Asp52 is the residue to notice on this target. It sits in a loop beside Asp51 and a short step from Asp54, so this corner of the surface is strongly negative. Next to it runs a strand, Ser89 to Trp94, whose backbone can pair with a partner. The target is an orphan protein from Gammaproteobacteria, and the binder is a nanobody.

Target sequence: MNNYRVLFEFERPWFVSDLTTSKVSADGDLKLWFQVEYNDACKSIEIEGLDDLDLVSNLLQSEKVIISEELNTQRDFGTIRVECWVNGSYSEFWCSKAEL

Starting nanobody: QVQLVETGGGLVQPGGSLRLSCTASGFTFKNHEVTWYRQAPGKQRELVAVISSSGKRKNYTDSVRGRFTISRDNTKNMVYLQMNSLKPEDTAVYYCNVASDGSWGQGTQVTVSS

Structure prediction before any mutation:
Amino acid sequence: MNNYRVLFEFERPWFVSDLTTSKVSADGDLKLWFQVEYNDACKSIEIEGLDDLDLVSNLLQSEKVIISEELNTQRDFGTIRVECWVNGSYSEFWCSKAEL
Amino acid sequence: QVQLVETGGGLVQPGGSLRLSCTASGFTFKNHEVTWYRQAPGKQRELVAVISSSGKRKNYTDSVRGRFTISRDNTKNMVYLQMNSLKPEDTAVYYCNVASDGSWGQGTQVTVSS
């Protein structure tokens, strides 16, 4: 069983209040920063090394998101897992880097 | 045209596990998204899980989320479906496919019965 360390998480009533995407090259992976807020509190995270724009729509629509690092493993494509729940559907995306 | 072969099916009791494998004969499929589907008798074929070409995105239908895991090893030209906590309603023929355009293998039978 793989061990995970949670880096960032939110669920309703927190919502994504801001989101910015960019590429590191024309054919490269995406870099994504987003902020969630609830009442007077907000928090943000930046992730990169993702190759699928579906993460953007999933983040904006998610009722729950968990971003975690898989420990004690080596993967070619990265160790950061982004889990999204949208209307009971589950998707996960793997990225190379996350920074608070 | 990619020819797909599914293996790993069998008879298992409820709560058991099976690992299905999908390989392409004659060419690599590392540049392709791969989808596992299943079809029970008298029902339409339904999507079970999807894995992107890089393996960085995975999607699951609600009924298998948390129980099934899709993965791939592009160096071995293999895609897997790990099925845990199997239920009788998971009984079906399972197919993998790189395109939804109708080129199907024979599938592999999974039967969950006590």
């Amino acid at each position: 069983m793989n061990n995970y360390r949670v880096l960032f998480e939110f669920e309703r009533p927190w919502f994504v209040s801001d989101l910015t995407t960019s590429k590191v090259s024309a054919d490269g992976d995406l870099k994504l920063w987003f902020q969630v807020e609830y009442n007077d509190a907000c928090k943000s995270i930046e992730i990169e090394g993702l190759d699928d724009l579906d993460l953007v729509s999933n983040l904006l629509q998610s009722e729950k998101v968990i971003i975690s690092e898989e420990l004690n493993t080596q993967r070619d494509f990265g160790t950061i897992r982004v889990e999204c729940w949208v209307n009971g559907s589950y998707s996960e995306f793997w990225c190379s880097k996350a920074e608070l | 045209q990619v020819q797909l072969v599914e293996t790993g099916g069998g008879l298992v009791q409820p709560g058991g596990s099976l690992r299905l494998s999908c390989t392409a004969s004659g060419f690599t499929f590392k540049n392709h998204e791969v989808t596992w589907y299943r079809q029970a008798p008298g029902k339409q074929r339904e999507l079970v899980a999807v894995i992107s070409s890089s393996g960085k995105r995975k999607n699951y239908t609600d009924s298998v989320r948390g129980r099934f895991t899709i993965s791939r090893d592009n160096t071995k030209n293999m895609v897997y479906l790990q099925m845990n906590s199997l239920k009788p309603e998971d009984t079906a023929v399972y197919y993998c496919n790189v395109a939804s355009d109708g080129s199907w293998g024979q599938g592999t039978q999974v039967t969950v019965s006590s």

Residues are numbered straight along each chain, not by an antibody scheme. Everything here, from the structures to each gain, loss or tie, is a computational estimate, not a laboratory measurement.

In the starting model, the nanobody's second binding loop, CDR2, does most of the work. Its Arg57 forms salt bridges with the target's Asp52 and Asp54, while the backbones of Lys56, Lys58 and Tyr60 pair with the target's Trp94, Glu92 and Tyr90. Each mutant below is compared with the reference, the best design so far.

What happens when binder Lys58, in CDR2 against the target strand, goes from Lys58 to Leu?

Prediction: binding is stronger, and this mutant becomes the reference. Both side chains pack on the target's Glu92, and the backbone hydrogen bond to Glu92 stays. The listed contacts therefore don't explain the gain. One possible inference is that leucine has no charge to strip of water when it packs down.

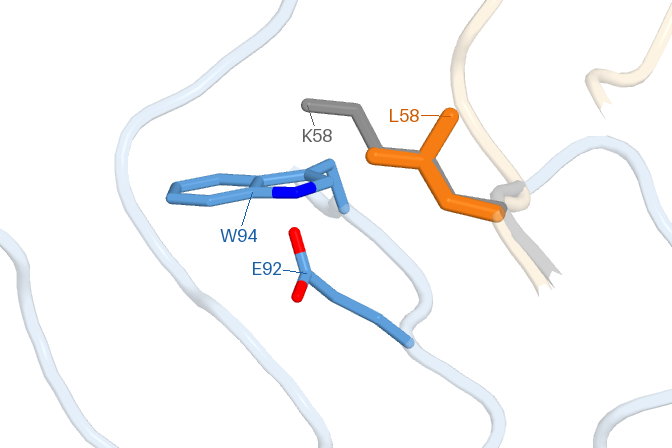
Lys58 to Leu, with the old side chain in gray, the new one in orange, and the target's Glu92 and Trp94 in blue. Dashes in these pictures mark polar contacts in a single prediction; the discussion ignores those that don't recur across predictions.

Can a large aromatic ring fit at position 52, where the binder's serine sits lightly against the target's Asp52? The mutation is Ser52 to Tyr.

Prediction: binding is weaker, and the reference stays. The serine makes only slight contact, and the tyrosine model doesn't settle into a binding arrangement that can be trusted. Bulk is the likely problem, though with no reliable pose that remains an inference.

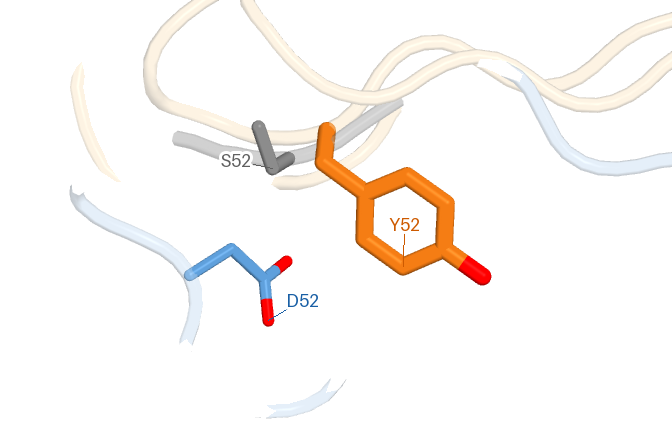
Ser52 to Tyr beside the target's Asp52.

Asn59 of the binder makes a hydrogen bond to the target's Ser91. What does a mutant with Asn59 to Asp do?

Prediction: binding is far weaker, so the reference is unchanged. Asparagine and aspartate are nearly the same size, but aspartate is negatively charged. The likely trouble is that charge, on a surface already rich in acids. The model gives no dependable position for the new side chain.

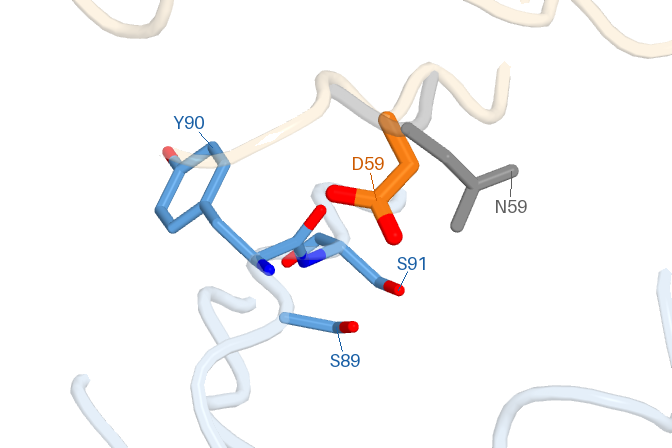
Asn59 to Asp, laid onto the earlier design's pose, near the target's Ser89, Tyr90 and Ser91.

How much rests on the arginine in the middle of CDR2? The mutation is Arg57 to Gly.

Prediction: binding is far weaker, and the reference holds. Arg57 has salt bridges with the target's Asp52 and Asp54 and also packs on Asp52 and Phe93. Glycine has no side chain to replace any of this, and the mutant's pose is unreliable. Losing a positive charge that faces two acids is the natural inference.

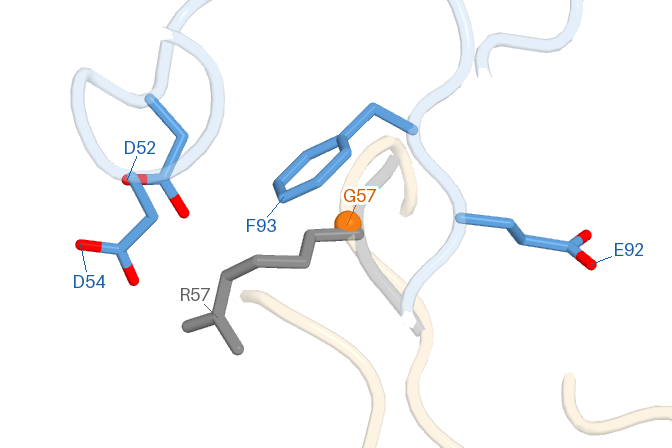
Arg57 to Gly, with the target's Asp52, Asp54, Glu92 and Phe93.

Could a shorter, neutral side chain do the job of the neighboring lysine? The mutation is Lys56 to Asn.

Prediction: binding is far weaker, and the reference stays. In the reference, the Lys56 side chain hydrogen-bonds to the backbone of the target's Gly49 and packs on Asp51 and Phe77, while its own backbone pairs with Trp94. Asparagine is shorter and uncharged, so it probably can't make up for the lysine here. Its modelled placement is too uncertain to say more.

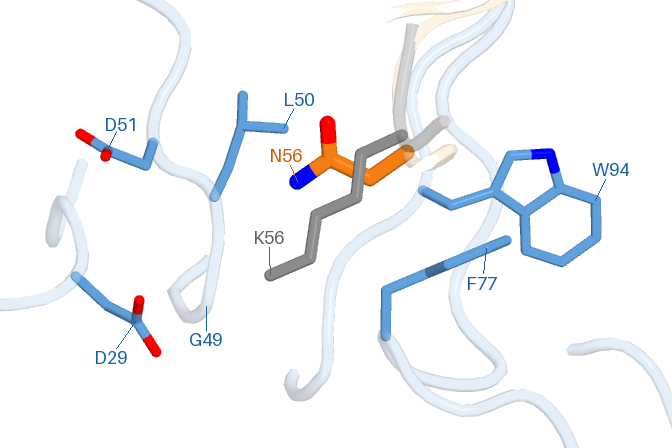
Lys56 to Asn, among the target's Asp29, Gly49, Leu50, Asp51, Phe77 and Trp94.

What if two polar CDR2 residues change together, Ser54 to Asn and Asn59 to Gly?

Prediction: binding is far weaker, and the reference is kept. Ser54 has a hydrogen bond to the target's Asp51, and Asn59 has one to Ser91. Glycine can't make a side-chain bond to Ser91, which may be part of the loss. The two mutations came together, though, and the model is not confident about either.

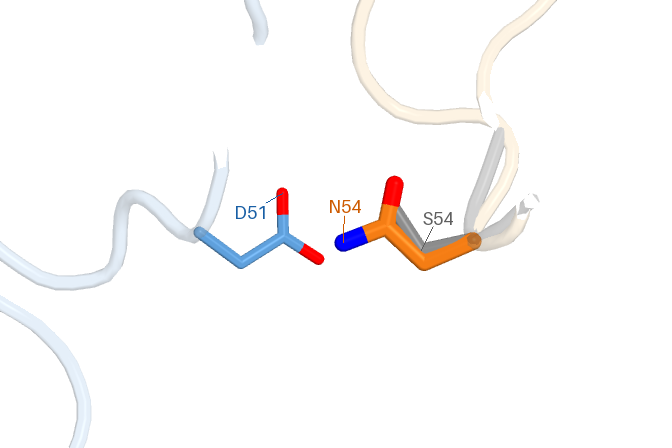
Ser54 to Asn, laid onto the earlier design's pose, near the target's Asp51.

Does position 56 accept a compact, greasy side chain? The mutation is Lys56 to Val.

Prediction: binding is weaker, and the reference stays. Valine can't form the lysine's side-chain hydrogen bond to the backbone of Gly49, and it has no charge to set against the nearby aspartates. That is a reasonable inference, but the mutant has no trustworthy pose to check it against.

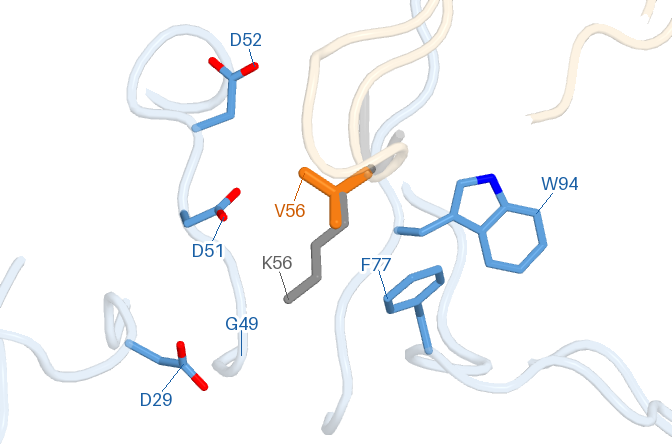
Lys56 to Val, with the target's Asp29, Gly49, Asp51, Asp52, Phe77 and Trp94.

What do two larger, nonpolar side chains do in one mutant, with Ser52 to Phe and Asn59 to Leu?

Prediction: binding is far weaker, and the reference is unchanged. Leucine can't keep the hydrogen bond that Asn59 makes to the target's Ser91, and phenylalanine puts bulk where serine makes only light contact with Asp52. Either change could be costly, but this pair can't separate them, and no clear pose emerges.

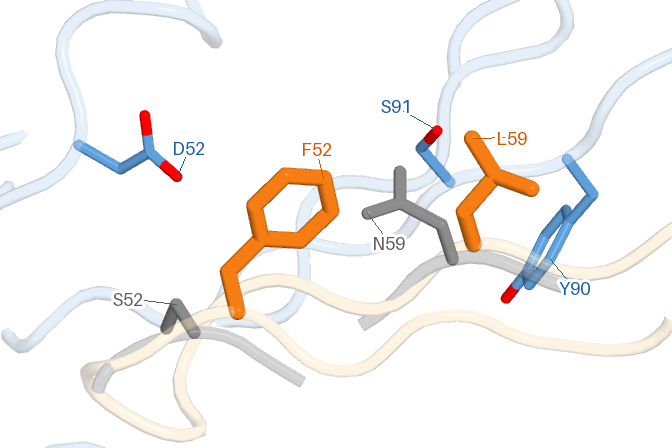
Ser52 to Phe and Asn59 to Leu, near the target's Asp52, Tyr90 and Ser91.

Position 56 comes up again, now with a partner: Lys56 to Asn and Asn59 to Thr together. How does the pair fare?

Prediction: binding is stronger, and this mutant becomes the reference. Asn56 hydrogen-bonds to the target's Asp51, packs on Phe77 and keeps its backbone bond to Trp94. Thr59 keeps the hydrogen bond to Ser91. The binder's Asp62 also gains a backbone pairing with Gly88. Asn56 did badly beside Asn59, so the company it keeps seems to matter. Threonine was not tried with Lys56, so its own share is unknown.

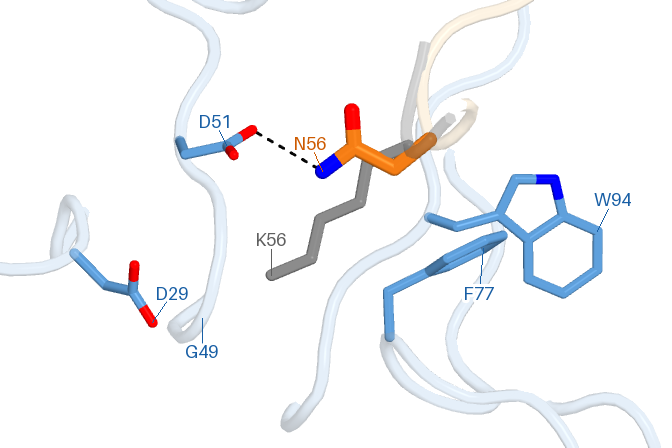
Lys56 to Asn, with the target's Asp29, Gly49, Asp51, Phe77 and Trp94.

Would a positive charge at the tip of CDR2 help near so many acids? The mutation is Gly55 to Lys.

Prediction: binding is weaker, and the reference stays. Both glycine and lysine only graze the target's Phe77, so the contacts don't account for the loss. The added charge finds no listed acidic partner.

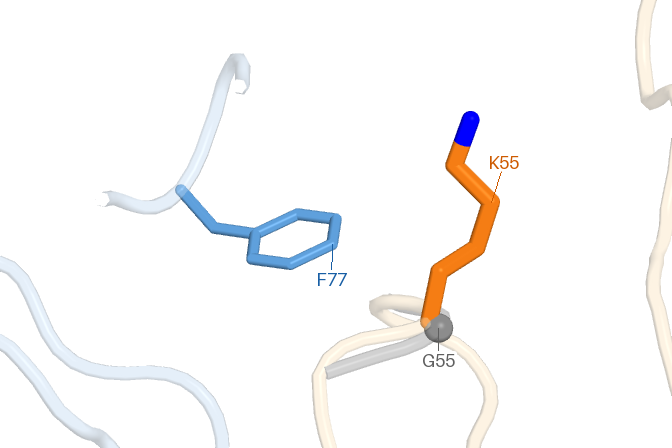
Gly55 to Lys, near the target's Phe77.

What happens when two positions return to their starting residues, with Leu58 to Lys and Thr59 to Asn, while Asn56 stays?

Prediction: binding is far weaker, and the reference is retained. The reference has Leu58 packed on the target's Glu92 and Thr59 bonded to Ser91, but this mutant has no reliable pose. It differs from the starting design only by Asn56 in place of Lys56, which again suggests that Asn56 depends on its neighbors. The two reversions can't be weighed separately.

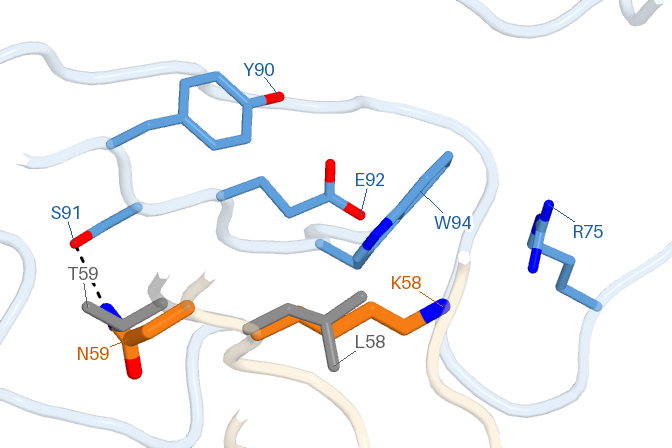
Leu58 to Lys and Thr59 to Asn, with the target's Arg75, Tyr90, Ser91, Glu92 and Trp94.

Can a polar side chain at position 58 win an extra bond from the strand? The mutation is Leu58 to Asn.

Prediction: binding is weaker, and the reference stays. Asn58 keeps the backbone pairing and the packing on the target's Glu92, and even adds a side-chain hydrogen bond to Glu92. That extra bond apparently doesn't repay what is lost with leucine's larger nonpolar surface.

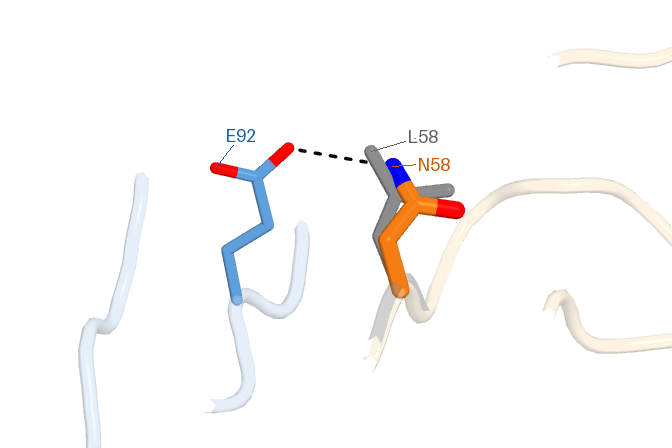
Leu58 to Asn, against the target's Glu92.

If leucine is swapped for its own isomer, does anything change? The mutation is Leu58 to Ile.

Prediction: binding is far weaker, and the reference is unchanged. Isoleucine is as greasy as leucine but branches closer to the backbone. Shape, and not just greasiness, therefore seems to matter at 58. The model doesn't place the mutant well enough to show how.

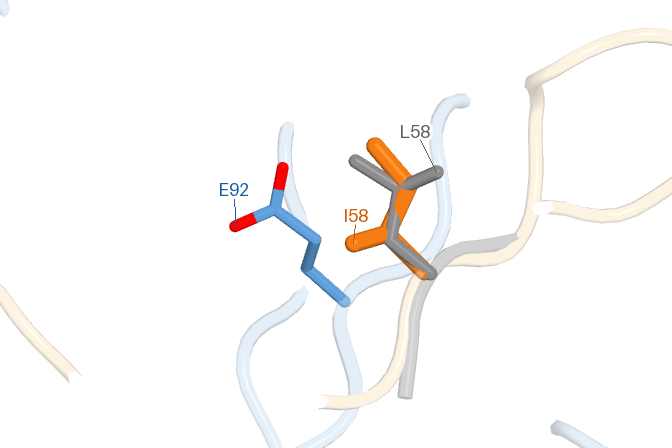
Leu58 to Ile, near the target's Glu92.

Ser54 now makes only light contact with the target's Asp51 and Phe77. What does Ser54 to Asn do by itself?

Prediction: binding is about the same, and the reference is kept. Asn54 still brushes Phe77, while neighboring Asn56 loses its hydrogen bond to Asp51. That lost bond brings no clear penalty, so it may not be worth much.

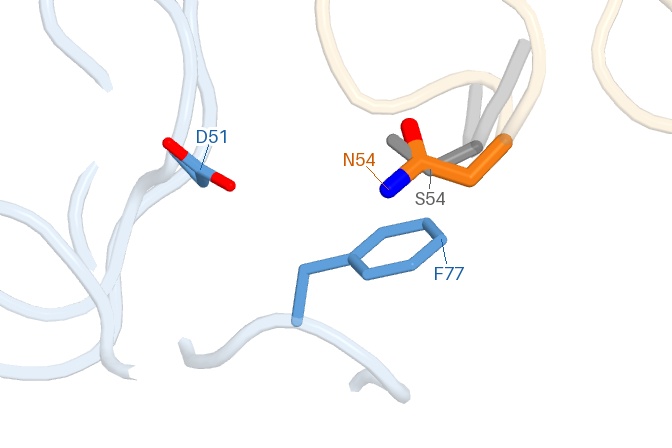
Ser54 to Asn, with the target's Asp51 and Phe77.

Would more greasy contact at position 56 be an advantage? The mutation is Asn56 to Ile.

Prediction: binding is far weaker, and the reference stays. On contacts alone this is surprising, because Ile56 packs on the target's Leu50, Asp52 and Phe77 and keeps the backbone bond to Trp94. It does lose the hydrogen bond to Asp51. A likely reading is that a nonpolar side chain suits this acidic corner poorly.

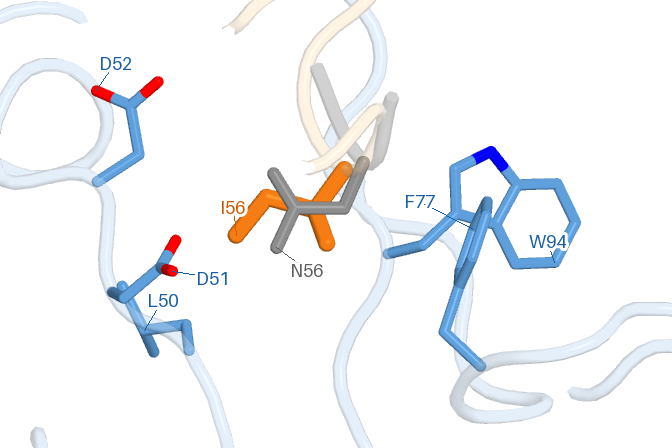
Asn56 to Ile, among the target's Leu50, Asp51, Asp52, Phe77 and Trp94.

What does a small acid do at position 52? The mutation is Ser52 to Asp.

Prediction: binding is far weaker, and the reference holds. The new aspartate sits close to the target's Asp52, and Asn56 loses its packing on Phe77. Repulsion between two negative charges is the simplest inference.

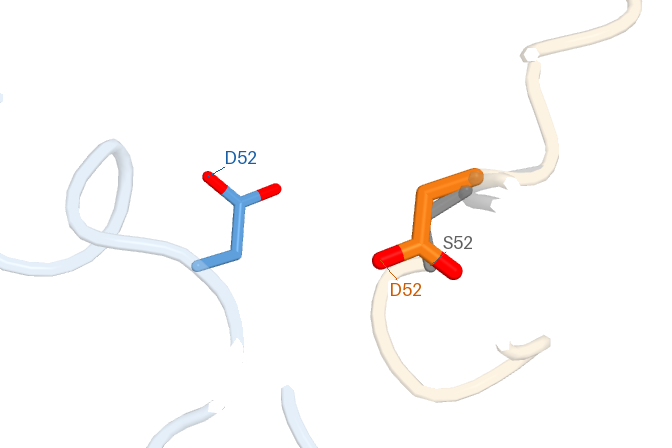
Ser52 to Asp, facing the target's Asp52.

Can a rigid, nonpolar residue take the serine's place near the tip of the loop? The mutation is Ser54 to Pro.

Prediction: binding is stronger, and this mutant becomes the reference. Pro54 packs on the target's Phe77, which Ser54 only brushed. Asn56 loses its hydrogen bond to Asp51, just as it did with Asn54, but this time there is new packing to set against the loss. Nonpolar contact with an aromatic ring is the probable benefit.

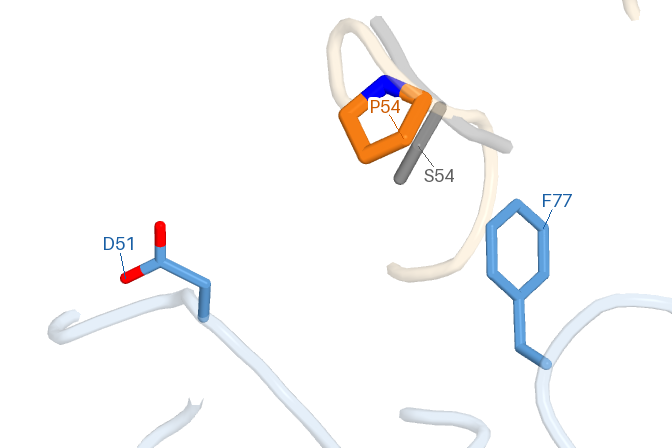
Ser54 to Pro, with the target's Asp51 and Phe77.

Is there room for a big ring where Thr59 meets the strand? The mutation is Thr59 to Tyr.

Prediction: binding is far weaker, and the reference stays. Tyrosine also carries a hydroxyl group, so polarity alone doesn't rule out a bond to the target's Ser91. Its much greater size is the likelier fault, although the mutant's pose is too unsure to confirm it.

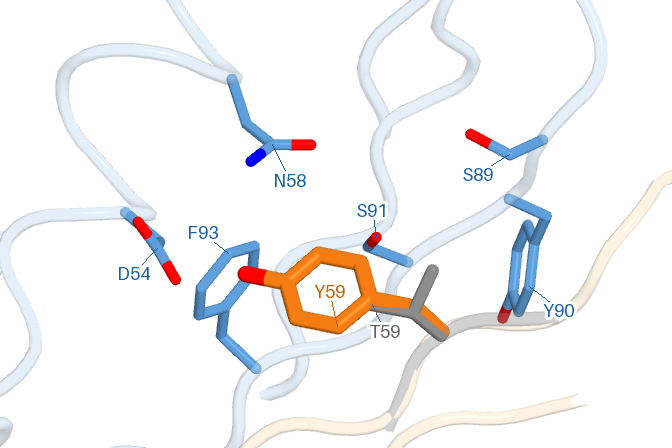
Thr59 to Tyr, laid onto the earlier design's pose, near the target's Asp54, Asn58, Ser89, Tyr90, Ser91 and Phe93.

Could threonine serve at position 56 as well? The mutation is Asn56 to Thr.

Prediction: binding is weaker, and the reference is unchanged. Thr56 gains a hydrogen bond to the target's Asp51, packs on Asp51 and Phe77, and keeps the backbone bond to Trp94. Meanwhile Pro54 loses its packing on Phe77. That loss may outweigh the gains, but the contacts leave the balance uncertain.

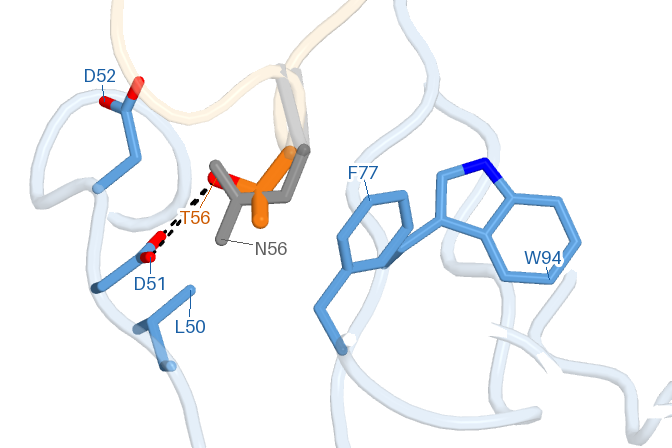
Asn56 to Thr, with the target's Leu50, Asp51, Asp52, Phe77 and Trp94.

The best design overall is therefore the Ser54 to Pro mutant. It carries four changes from the start: Pro54, Asn56, Leu58 and Thr59. Its predicted binding is far stronger than that of the starting nanobody.

Final nanobody: QVQLVETGGGLVQPGGSLRLSCTASGFTFKNHEVTWYRQAPGKQRELVAVISSPGNRLTYTDSVRGRFTISRDNTKNMVYLQMNSLKPEDTAVYYCNVASDGSWGQGTQVTVSS

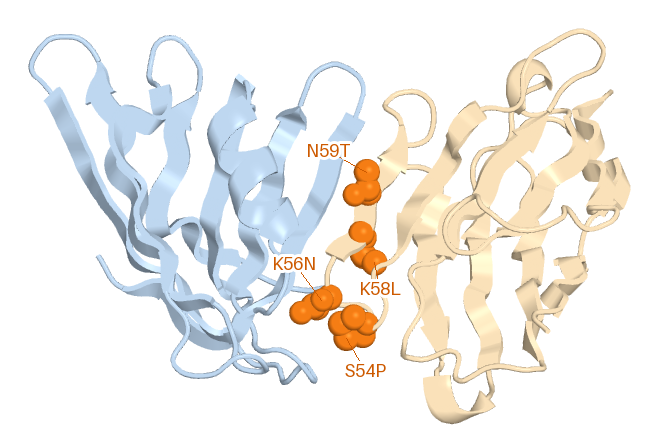
The whole final complex, with the target in pale blue, the binder in pale orange, and the side chains that differ from the start as orange spheres.

What does this target want from a binder? The predictions favor a positive side chain facing Asp52 and Asp54. Arg57 fills that role, and removing it is among the costly changes. They disfavor added negative charge nearby, as the aspartates tried at 52 and 59 show. The final model still has the binder's Glu33 close to the target's Asp54, an unfavorable pairing that no mutant tested directly.

Along the strand, the predictions favor leucine at 58, over lysine in the starting setting and over asparagine and isoleucine later. At 59 they favor a modest polar side chain that can bond to Ser91. Aspartate and tyrosine fail there on their own, while glycine and leucine appear only in failed pairs. Threonine's success came together with Asn56, so its separate value stays open.

Position 56 depends on context. Asparagine does poorly beside Asn59 but well beside Thr59, and there it beats isoleucine and threonine. At 54, proline against Phe77 is favored, while asparagine is merely tolerated in the later setting. Position 52 is best left as a small, neutral serine, and 55 as glycine, at least against the one lysine tried.

The broader lesson is that counting contacts isn't enough. Several mutants gain a bond or some packing and are still predicted to bind more weakly, so charge, size and shape have to suit the site together.